Biochemist: The target is a bacterial thioesterase domain-containing protein: MNKSQLLKLTAENELMRFLGIEILEAGAERVVLTMEVTPKVHQYAGIMNGGVSLYLCETAASVGVVANADLGRVTPVGIEINANHLRAVSKGRLTVVATPLYPGRTLNVWQIEITNEKGKLICTSRCTVLLQNRPAYPMYSRDE

The starting nanobody, numbered sequentially, is: EVQLVESGGGLVQAGGSLRLSCVASGIKVRFSVMAWYRQPPGNERDWVATITSHSTTYADSVKGRFTVSRDNAKNTLYLQMNSLEPEDTATYYCWDQIRKIWGQGTLVTVSS

Structural biologist: All structures and binding effects here are computed, and would need confirming by experiment.

Biochemist: What happens with tyrosine in place of the nanobody's Ser53?

Structural biologist: This CDR2 serine only grazes the target's Leu24. The mutant comes out far behind in the prediction, with no reliable binding arrangement. The aromatic ring may be too large for the space.

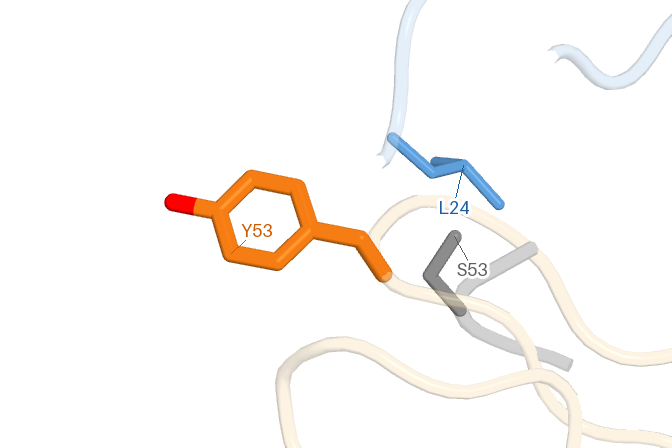
Tyrosine in place of Ser53 near the target's Leu24, with the old side chain gray, the new one orange and target residues blue. These views use one predicted model apiece and draw its polar contacts as dashes; the discussion ignores those that don't recur across predictions.

Biochemist: And valine in place of Thr50, with isoleucine in place of Lys100?

Structural biologist: Thr50, in CDR2, hydrogen-bonds to the backbone of the target's Glu117, while Lys100, in CDR3, forms a salt bridge with its Glu113. Together the mutations are expected to hurt badly, and the docking becomes uncertain. Neither hydrocarbon side chain can make those polar interactions, though either loss could be responsible.

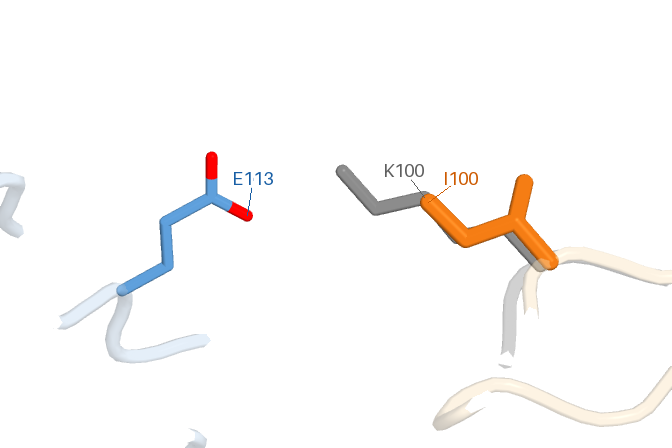
Isoleucine in place of Lys100, overlaid on the earlier design's pose, with the target's Glu113.

Biochemist: What about arginine in place of Lys100?

Structural biologist: Lysine pairs with the target's Glu113, and the modelled interface deteriorates when it is swapped. Arginine keeps the salt bridge, so the contacts don't explain the decline.

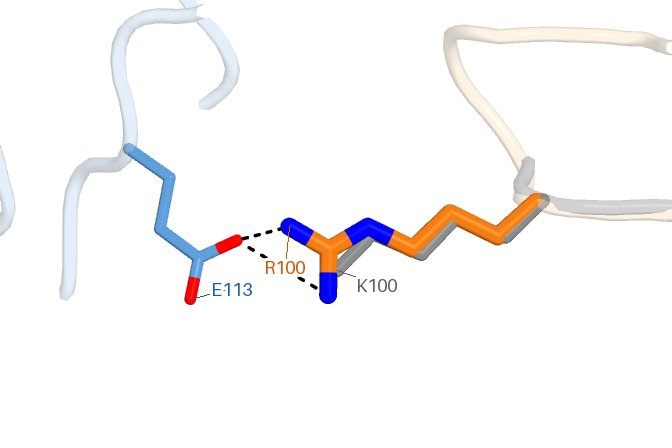
Arginine in place of Lys100, with the target's Glu113.

Biochemist: How does CDR1 take arginine in place of Lys28 and threonine in place of Ser32?

Structural biologist: Neither original residue touches the target consistently. The pair is predicted to be harmful, leaving no dependable model of the complex. An effect on the loop's shape is possible, but the contacts offer no explanation.

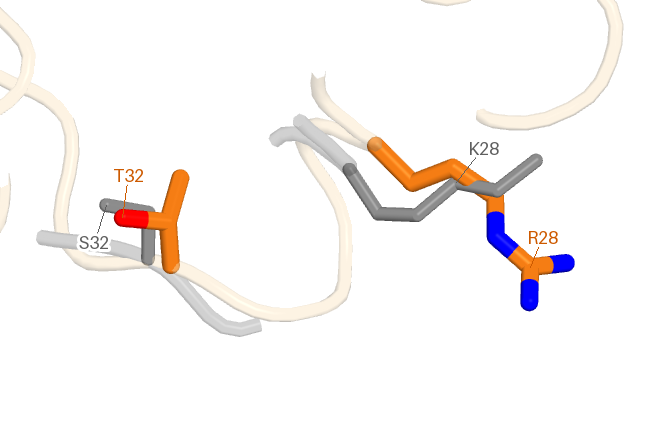
Arginine in place of Lys28 and threonine in place of Ser32, with no target residue close enough to draw.

Biochemist: Back in CDR2, what does leucine in place of Ser55 do?

Structural biologist: The serine brushes the target's Arg93 and Glu117. This mutation is expected to reduce affinity sharply, and the nanobody can't be placed reliably. A larger, greasy side chain probably sits poorly beside those charged residues.

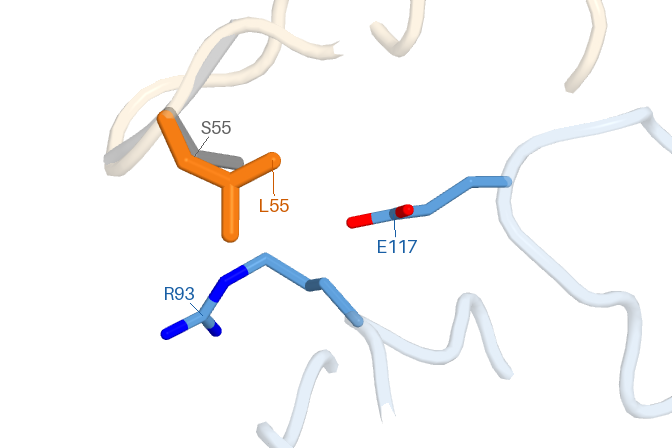
Leucine in place of Ser55, overlaid on the earlier design's pose, with the target's Arg93 and Glu117.

Biochemist: And asparagine in place of Thr52?

Structural biologist: Thr52, also in CDR2, rests against the target's Arg93. The mutant comes out ahead in the prediction and becomes the best design so far. Asparagine keeps the same contact. Its amide may suit the polar surroundings or the loop's shape better, but no new interaction accounts for the gain.

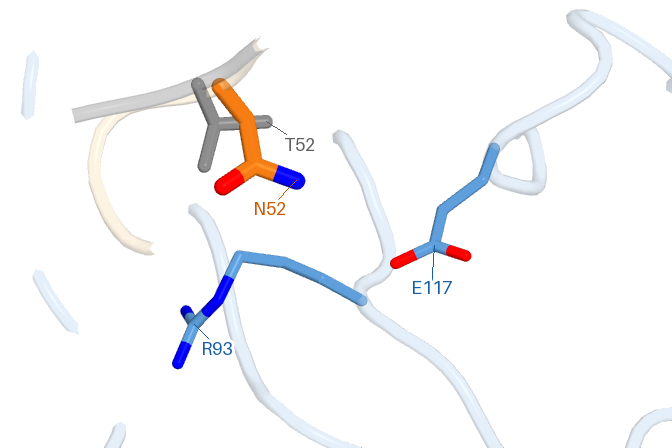
Asparagine in place of Thr52, with the target's Arg93 and Glu117.

Biochemist: With Asn52 carried forward, how does arginine in place of Lys100 fare?

Structural biologist: The lysine still bridges to the target's Glu113, and replacing it is again expected to hurt. The bridge survives here too, so charge alone seems insufficient; lysine's slimmer tip may fit better.

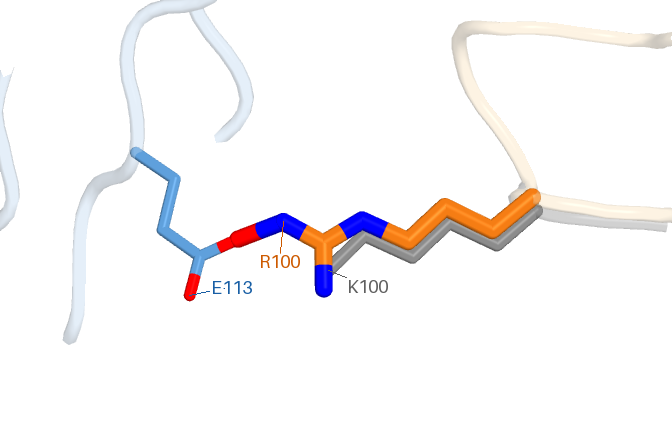
Arginine in place of Lys100, shown with the target's Glu113.

Biochemist: What about leucine in place of His54?

Structural biologist: This CDR2 histidine hydrogen-bonds to the target's Glu22 and leans on its Arg93. The mutation is predicted to be very harmful, with no trustworthy pose emerging. Leucine offers bulk but cannot hydrogen-bond through its side chain, which is the likely problem.

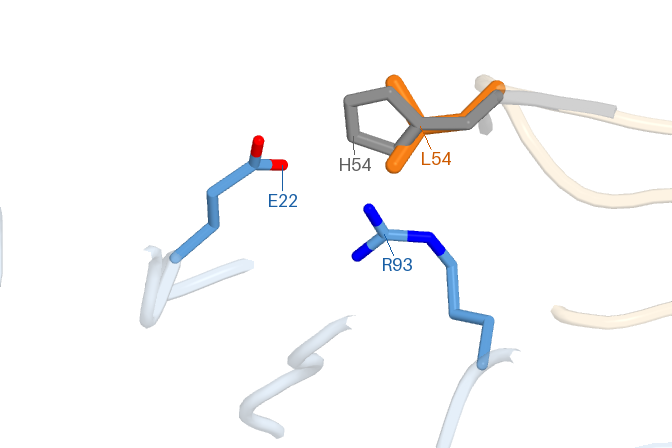
Leucine in place of His54, overlaid on the earlier design's pose, with the target's Glu22 and Arg93.

Biochemist: Suppose we have aspartate in place of Lys28 and proline in place of Ser53.

Structural biologist: Lys28 has no lasting target contact, and Ser53 only skims the target's Leu24. The modelled interface improves, so both mutations join Asn52 in the best design so far. Proline now nestles against Leu24, while Asp28 makes no steady contact. A compact nonpolar ring could fit where tyrosine seemingly didn't, and might stiffen CDR2, but neither mutation can be credited separately.

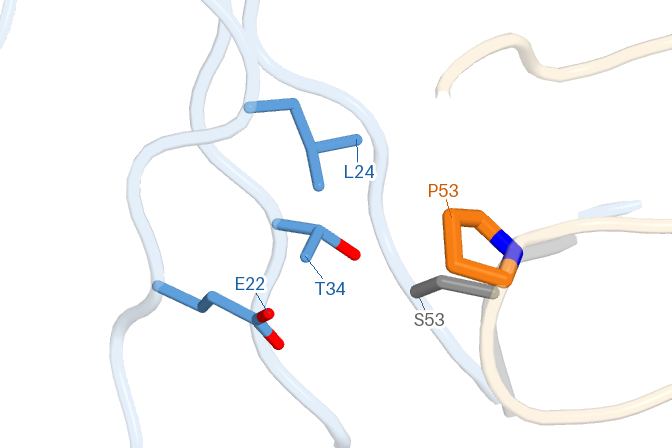
Proline in place of Ser53, with the target's Glu22, Leu24 and Thr34.

Biochemist: On that design, what does glutamine in place of Arg99 do?

Structural biologist: Arg99, in CDR3, forms a salt bridge with the target's Glu25 but also lies near its positively charged Arg30. The change is expected to reduce affinity. Glutamine lies against Arg30 without the repulsion, yet gives up the bridge, which apparently matters more.

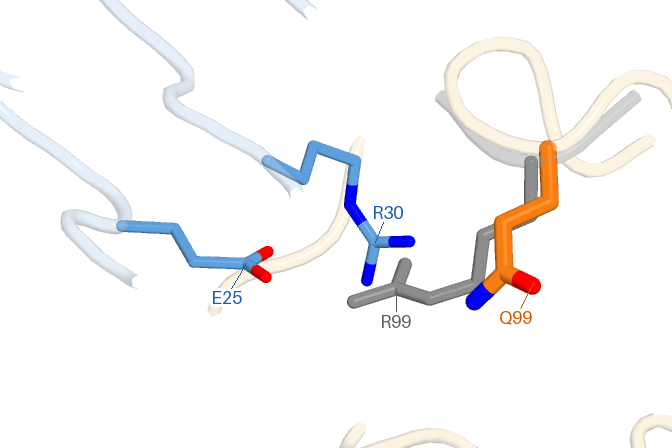
Glutamine in place of Arg99, with the target's Glu25 and Arg30.

Biochemist: And glutamate in place of His54?

Structural biologist: Histidine still has its hydrogen bond to the target's Glu22 and its contact with Arg93. This mutant falls behind the best design so far in the prediction. Glutamate still touches Arg93, but puts a negative charge beside Glu22. Taken with leucine, that suggests the position needs a hydrogen-bond donor.

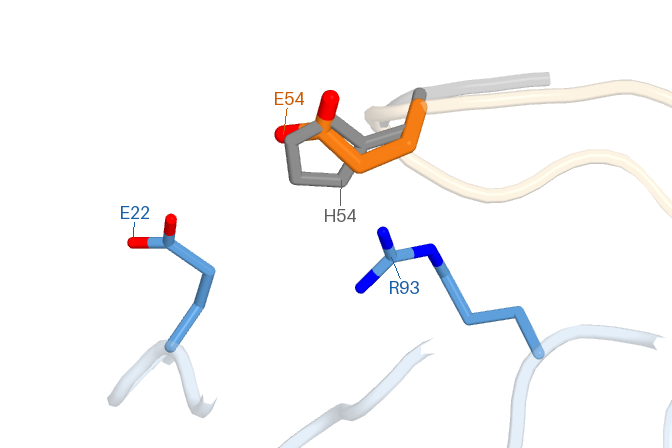
Glutamate in place of His54, with the target's Glu22 and Arg93.

Biochemist: How about phenylalanine in place of Ser55?

Structural biologist: The serine now makes only glancing contact with the target's Glu117. The modelled interface deteriorates severely, even though the ring presses against both Arg93 and Glu117 of the target. As with leucine, hydrophobic bulk seems unwelcome here, and more contact need not mean a better fit.

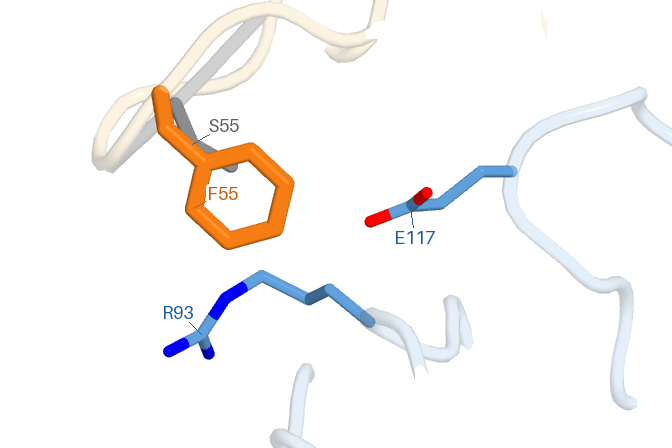
Phenylalanine in place of Ser55, with the target's Arg93 and Glu117.

Biochemist: What comes of arginine in place of Thr57, together with phenylalanine in place of Gln97?

Structural biologist: Thr57, in CDR2, touches and hydrogen-bonds to the target's Glu117. Gln97, in CDR3, hydrogen-bonds to the target's Thr115 and the backbone of Asn116, and lies against Gly119. The combination is expected to hurt greatly, and no convincing complex emerges. Phenylalanine cannot reproduce glutamine's hydrogen bonds, and arginine may be too long despite complementing Glu117's charge. Their effects can't be separated.

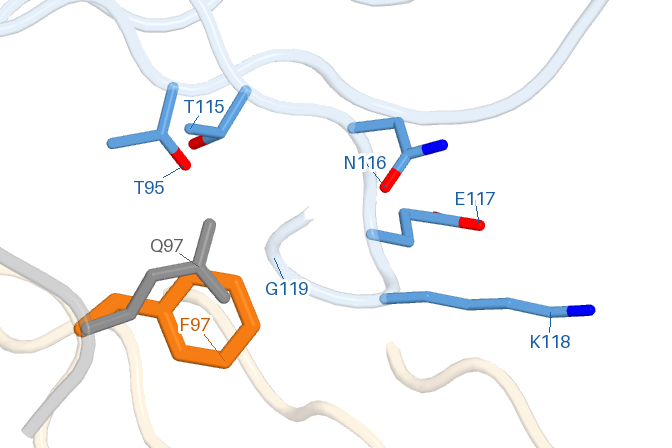
Phenylalanine in place of Gln97, with the target's Thr95, Thr115, Asn116, Glu117, Lys118 and Gly119.

Biochemist: And aspartate in place of Thr50?

Structural biologist: The threonine sits against the target's Glu117 and hydrogen-bonds to its backbone. In the prediction this mutant trails far behind, its position on the target unresolved. Aspartate would bring negative charge near a glutamate and, like valine earlier, lacks the hydroxyl that probably anchors this spot.

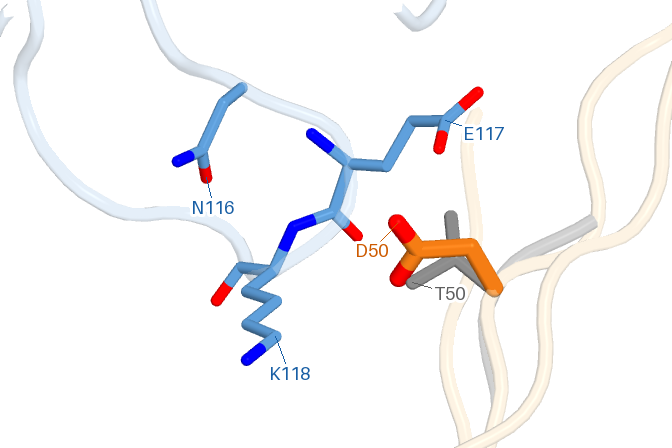
Aspartate in place of Thr50, overlaid on the earlier design's pose, with the target's Asn116, Glu117 and Lys118.

Biochemist: What about glutamate in place of Val33?

Structural biologist: This CDR1 valine lightly touches the target's Thr95. The mutation is predicted to be highly harmful, and the binding mode becomes unclear. So light a contact hardly explains that, though burying a charge in the interface could be costly.

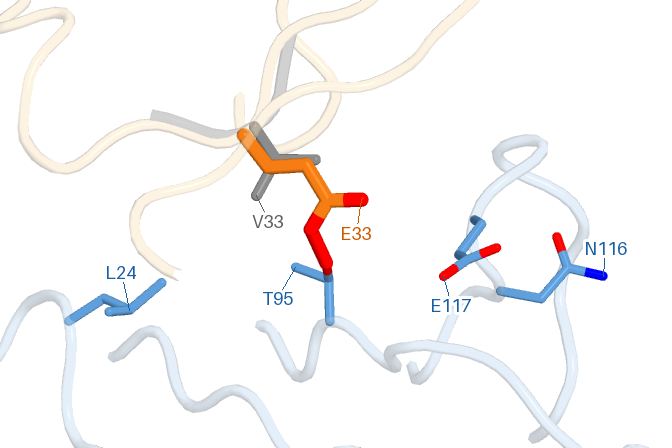
Glutamate in place of Val33, with the target's Leu24, Thr95, Asn116 and Glu117.

Biochemist: Which design is best overall?

Structural biologist: The one carrying Asp28, Asn52 and Pro53. It comes out far ahead of the starting nanobody in the prediction, although its modelled interface is only moderately certain.

Its sequence is: EVQLVESGGGLVQAGGSLRLSCVASGIDVRFSVMAWYRQPPGNERDWVATINPHSTTYADSVKGRFTVSRDNAKNTLYLQMNSLEPEDTATYYCWDQIRKIWGQGTLVTVSS

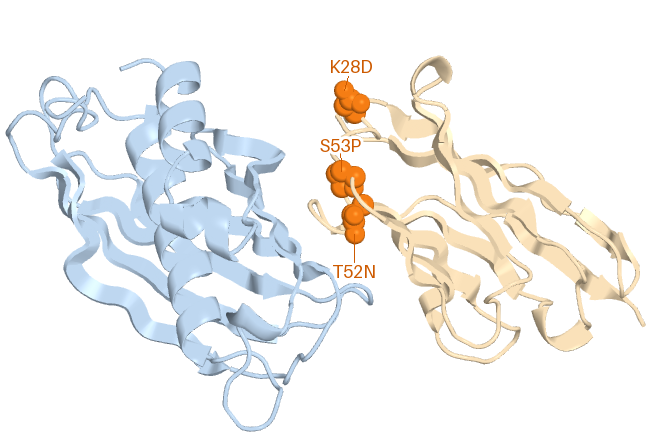
The final complex, with the target pale blue, the nanobody pale orange and side chains that differ from the start as orange spheres.

Biochemist: So what does this target want from a binder?

Structural biologist: The predictions favor a largely polar fit to its strands and the loop from Asn116 to Gly119. The nanobody holds that loop through hydrogen bonds from Thr50, Thr57, Gln97 and framework Tyr37, while Trp47 rests on the target's Lys118. Along the strands, the favored pairings are the nanobody's His54 with Glu22, Arg99 with Glu25, and Lys100, rather than arginine, with Glu113.

They also favor the nanobody's Asn52 against Arg93 and, as part of a pair with Asp28, compact Pro53 against Leu24. Its Ile98 supplies a nonpolar contact with the target's Val32, though that position was never varied.

The predictions argue against tyrosine at nanobody position 53, bulky hydrophobic residues at 55, negative charge at 33, 50 or 54, and trading hydrogen-bonding or salt-bridging side chains for greasy ones.